# Designing a minibinder against holo-[acyl-carrier-protein] synthase

The target was holo-[acyl-carrier-protein] synthase from Methylacidiphilum.

Target sequence: MDIIAVGIDLVENSRIESVLNRFGDRFLKKIYRETELAYCFSMTNPIPHLSARFAAKEAVIKALGSPIAYWKDIEVFSKKNRAPQLFFHGEVLKLSSSRGVSSTYISLSHCRSTSAAVVILTG

Starting binder: GHKDDKDKITKFIEAAIQIIIIVAEAKADKKDDDDKEEREIKKKFKKRYREMQRIGKDNGDPSAVIAYIMRMFKRFL

All structures and binding changes described here were predicted by computer, not measured in the laboratory.

1. The first variant changed the binder's first helix: I to L at position 17, E to Y at 25 and A to L at 28. The starting design had no reliable placement on the target, so the old residues had no known partners. The variant ranked lower and was also unplaced, leaving no contacts to explain the result.

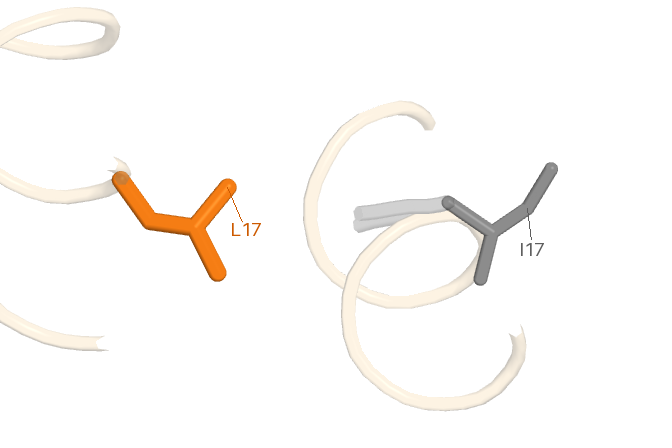
I to L at position 17, overlaid with no target residue near enough to draw; close-ups show old side chains in gray, new ones in orange and target residues in blue. Throughout, dashed lines are the polar contacts of just the one model drawn; the text follows the consensus of the predictions, so the two can differ.

2. A to G at position 24 and E to A at 25 trimmed the same unplaced helix. This was computed to be unfavorable, and the pose remained uncertain. Glycine may have loosened the helix.

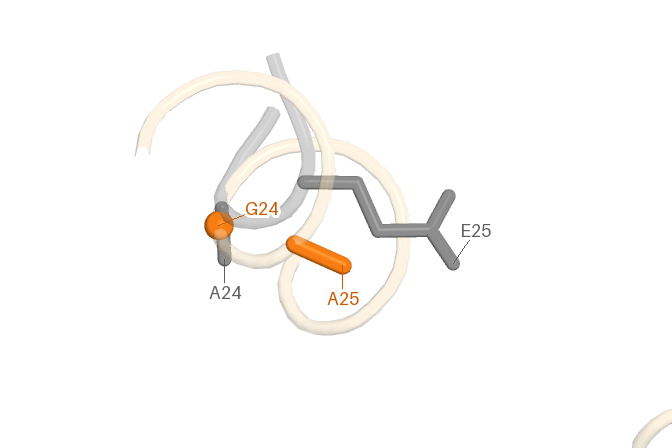
A to G at position 24 and E to A at 25, overlaid with no target residue near enough to draw.

3. I to V at position 9, in the first helix, accompanied P to L at 62, in the third; neither had an established contact. The variant ranked far higher and became the incumbent. The binder now had a defined pose, with V9 against the target's M1, Y105 and I120, and L62 against its I3. Both probably suited this nonpolar surface, though their contributions could not be separated.

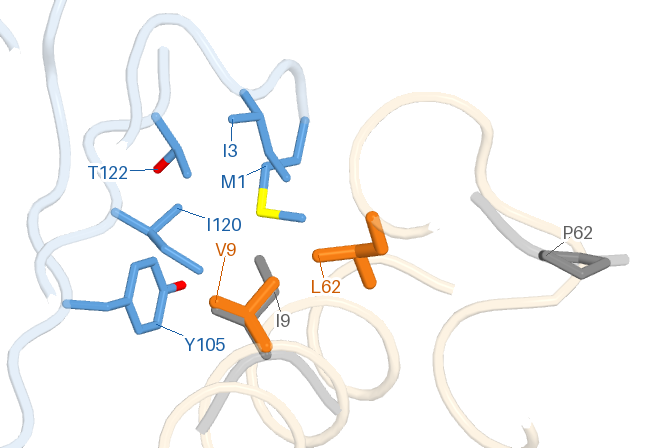
I to V at position 9 and P to L at 62, with target M1, I3, Y105 and I120.

4. Next came I to V at position 13 and I to M at 17. These first-helix isoleucines lay across the target's strands, I13 on Y105–S107 and V118–I120, and I17 on S107–S109 and A116–V118. Predicted binding was much worse. V13 lost Y105 and V119, while the more flexible M17 kept the same partners, so a looser fit at either site was plausible.

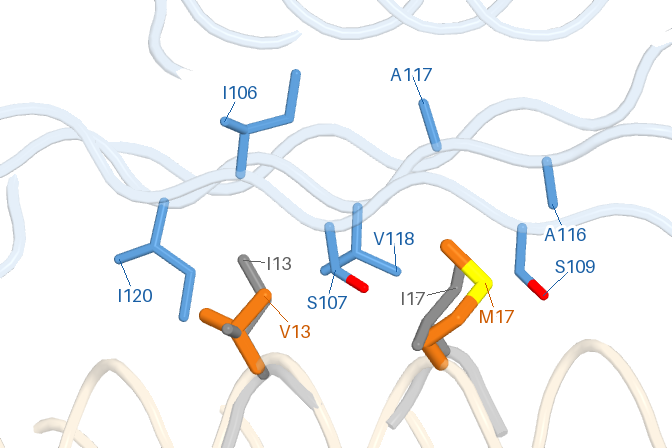
I to V at position 13 and I to M at 17, with target I106, S107, S109, A116, V118 and I120.

5. I to G at position 21 removed a side chain resting on the target's S109 and H110, and A to M at 24 enlarged one touching its T114. The pair was predicted to diminish binding greatly, and no dependable pose remained. Glycine may have left a gap, or methionine may have crowded the site.

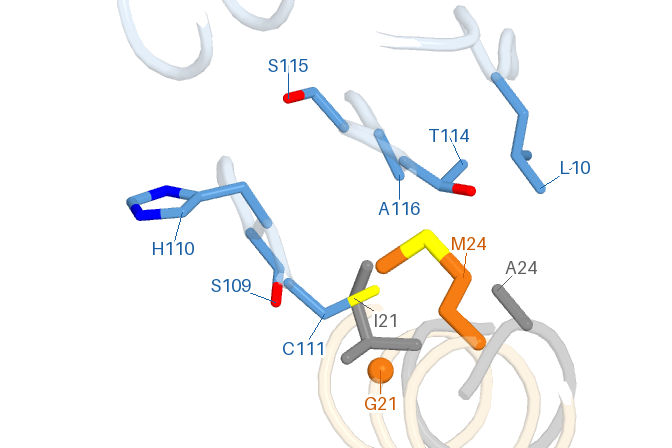
I to G at position 21 and A to M at 24, with target S109, H110, C111 and T114.

6. I to W at position 13 and E to Y at 14 placed aromatic rings where I13 had bridged the target's strands and E14 had grazed its S107. This variant ranked far lower and could not be placed reliably. Tryptophan was probably too bulky, although tyrosine may have contributed.

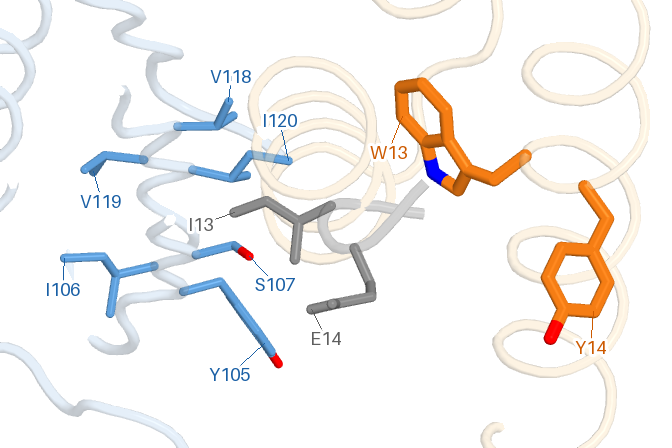
I to W at position 13 and E to Y at 14, overlaid on the earlier pose with target Y105–S107 and V118–I120.

7. A to E at position 28, in the first helix, was paired with I to L at 69, in the third. A28 had only brushed the target's S113, and I69 had rested on its I8. The variant was predicted to bind better and became the incumbent. E28 lay against the target's C111–S113, forming a salt bridge with R112 and hydrogen bonds to S113 and the backbone of both. Since L69 and the binder's I20 both lost touch with I8, the glutamate's match to this polar loop was the likelier source of the gain.

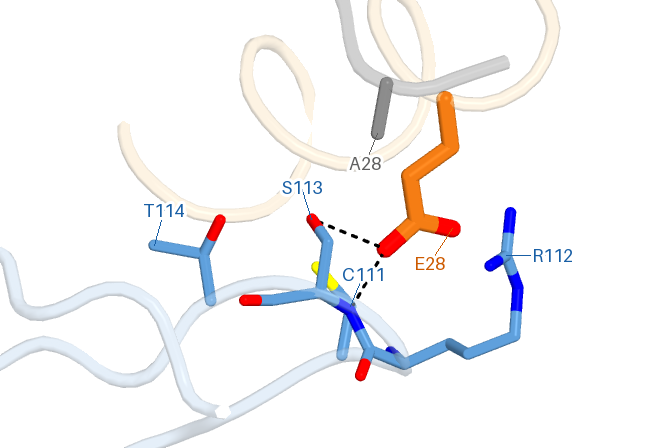
A to E at position 28, with target C111, R112, S113 and T114.

8. E to A at position 25 and E to M at 28 replaced one glutamate lying on the target's C111 and another bonded to its R112 and S113. The change was computed to be strongly unfavorable, and the pose became uncertain. Methionine could not form the salt bridge, a likely cost, though losing E25 may also have mattered.

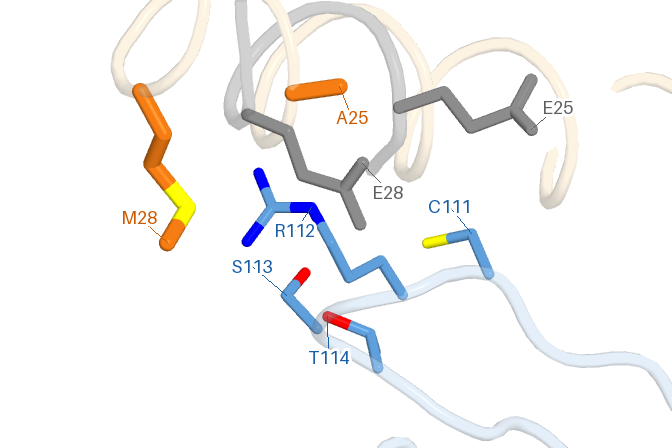
E to A at position 25 and E to M at 28, overlaid on the earlier pose with target C111–T114.

9. I to L at position 13 reshaped the side chain bridging the strands, while N to L at 59 altered a binder loop residue skimming the target's I3. The variant ranked far below the incumbent. L13 lost the target's S107 and V119, L59 stayed marginal, and the binder's D61 left I3. New contacts from the binder's K6 and F12 did not compensate, suggesting that the branching at position 13 mattered.

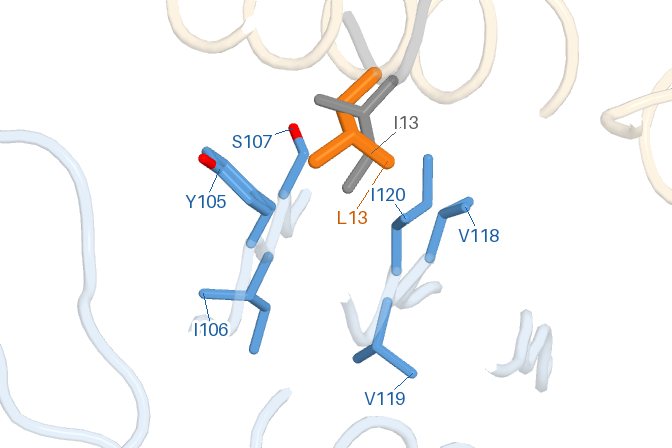
I to L at position 13, with target Y105–S107 and V118–I120.

10. V to E at position 9 put a charge against the target's M1, Y105 and I120, and I to V at 13 shortened the side chain on the adjoining strand surface. Together they were predicted to diminish binding sharply. Valine at 13 had retained a pose in variant 4, but this variant had no trustworthy one, perhaps because a carboxylate was costly to bury there.

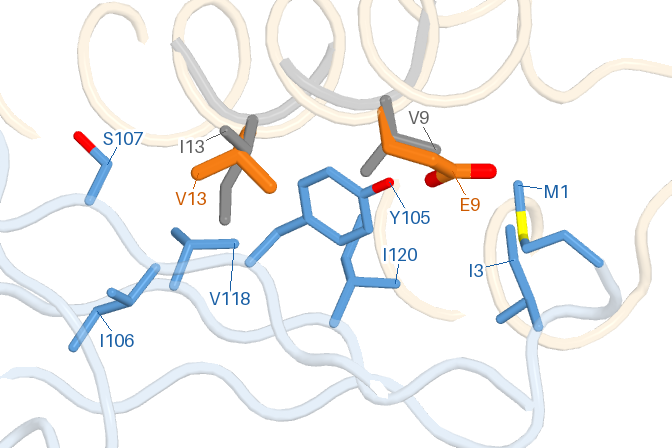
V to E at position 9 and I to V at 13, with target M1, Y105, S107, V118 and I120.

11. This variant combined I to R at position 17, E to F at 25 and E to N at 28. The old residues had touched the target's strands around S107 and V118, its C111, and its R112–S113 loop, respectively. It ranked far lower, without a credible placement. Burying arginine and losing the salt bridge were both plausible causes.

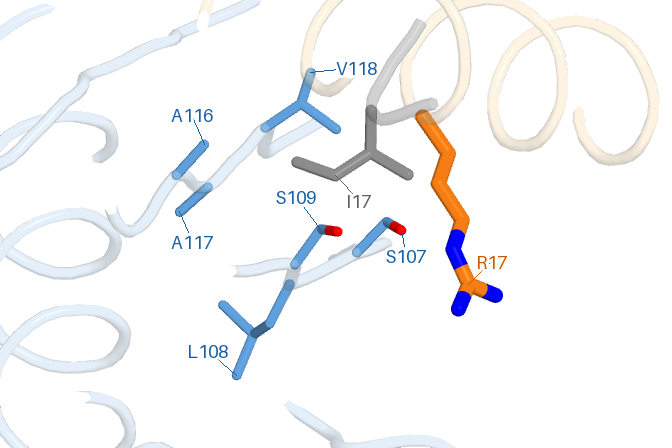
I to R at position 17, with target S107–S109 and A116–V118.

12. The mutations here were T to Q at position 10, A to V at 24 and D to F at 61. T10 had grazed the target's Y105, A24 had touched T114, and D61, in the third helix, had lain on I3. The set was predicted to boost binding and became the incumbent. Q10 stayed peripheral, V24 added the target's C111, and F61 spread over its I3, I4 and A5. The added nonpolar packing probably outweighed E28's loss of the C111 contact and the R112 backbone hydrogen bond, though no single mutation could be credited.

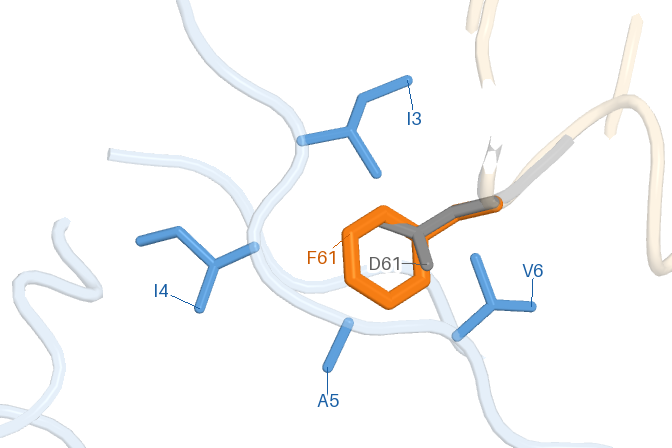
D to F at position 61, with target I3, I4, A5 and V6.

13. V to L at position 9 and I to L at 17 altered side chains on the target's M1, Y105 and I120 and around its S107 and V118, while L to A at 62 shortened one on its I3. The variant was predicted to bind far worse. Both leucines kept the old partners, but A62 made no lasting contact, F61 lost the target's I4, and I13 lost its V119. Reduced cover of the first strand was a possible cause, as was a poorer leucine fit.

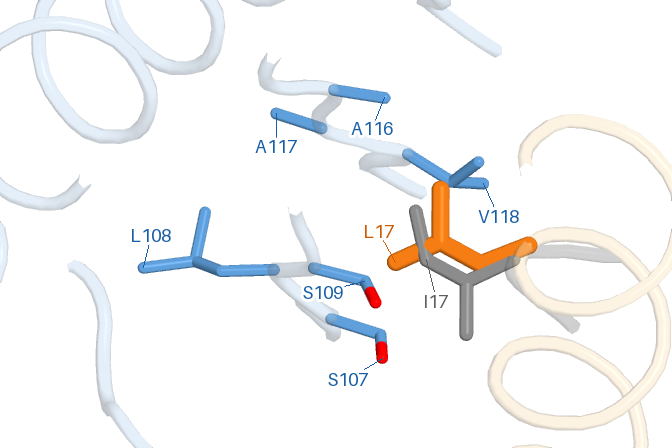
I to L at position 17, with target S107–S109 and A116–V118.

14. I to A at position 17 cut back a side chain spanning the target's strands, and I to L at 19 changed one with no persistent target contact. The result ranked lower. A17 reached only the target's S107, and L19 stayed off the interface. The binder's A16 and I21 gained contacts, but apparently too little to replace the isoleucine.

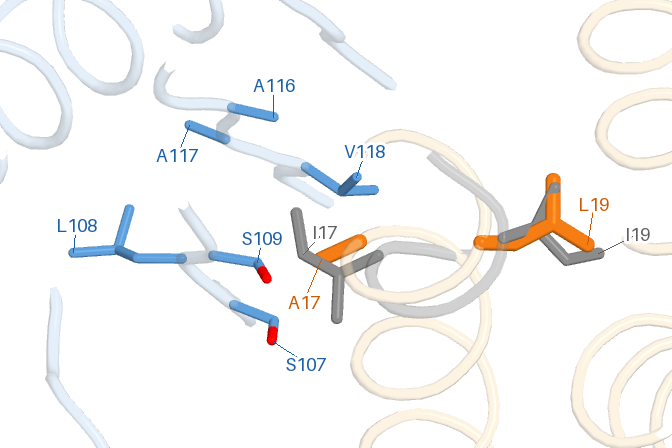
I to A at position 17 and I to L at 19, with target S107–S109 and A116–V118.

15. I to A at position 13 came with M to V at 72, where the third helix had brushed the target's L10. These were computed to be unfavorable. A13 only skimmed the target's S107, V118 and I120, V72 made no lasting contact, and the binder's V65 and Y68 left the target's I8. Lost packing was the likely cost, but the contacts did not explain why it was milder than in the variants with valine or leucine at 13.

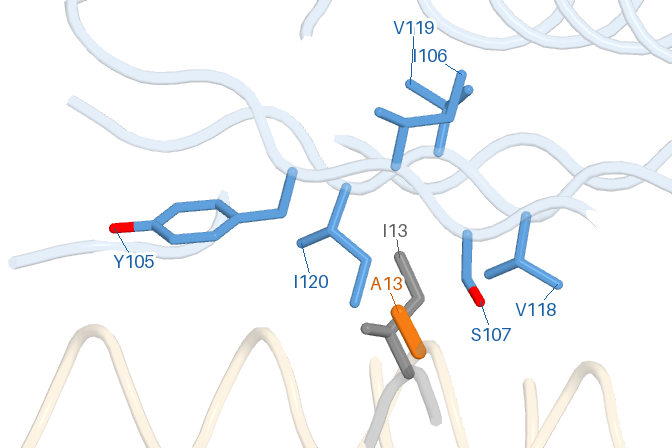
I to A at position 13, with target Y105–S107 and V118–I120.

16. I to A at position 17, on the target's strands, was combined with Y to V at 68, where the tyrosine had rested on the target's I8. Predicted binding was far worse. A17 again reached only S107, and V68 fell out of steady contact. The larger drop than in variant 14 suggested that Y68 helped anchor the third helix.

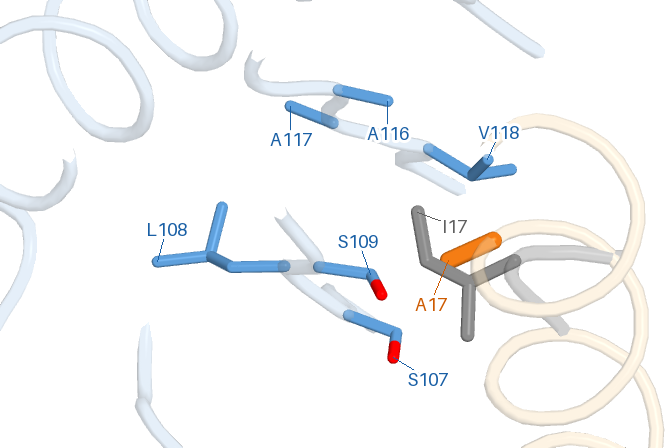
I to A at position 17, with target S107–S109 and A116–V118.

Variant 12 was the best design overall and ranked far above the start, with a confidently predicted interface. It carried V9 and L62 from variant 3, E28 and L69 from variant 7, and its own Q10, V24 and F61.

Final binder: GHKDDKDKVQKFIEAAIQIIIIVVEAKEDKKDDDDKEEREIKKKFKKRYREMQRIGKDNGFLSAVIAYLMRMFKRFL

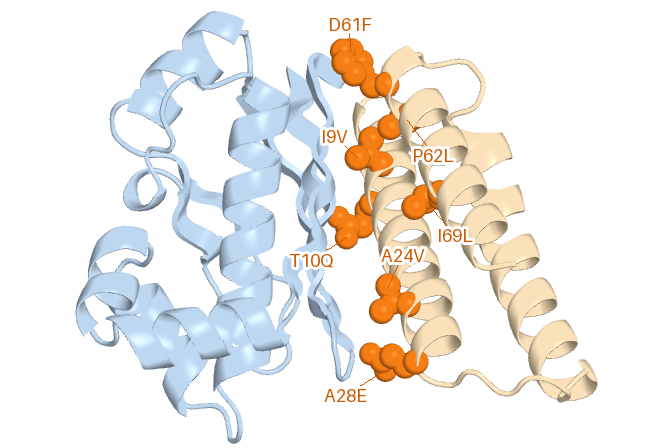
The final complex, with the target in pale blue, the binder in pale orange and side chains that differ from the start as orange spheres.

The predictions favored a row of branched nonpolar side chains along the binder's first helix: V9, I13, I17, I21 and V24, running from the target's M1 and Y105 across its strands to C111 and T114. Isoleucine was preferred at 13 and 17. At the row's end, the predictions favored glutamates, with E25 on the target's C111 and E28 bonded to its R112 and S113. On the third helix, they favored large hydrophobic side chains, with F61 and L62 over the target's I3–A5 region and Y68 on its I8, supported by V65. They disfavored charges at 9 or 17, glycine in the first helix, great bulk at 13 or 24, neutral replacements for E28, and shortening at 13, 17, 62 or 68. Because every variant combined mutations, each single-position preference remained an inference.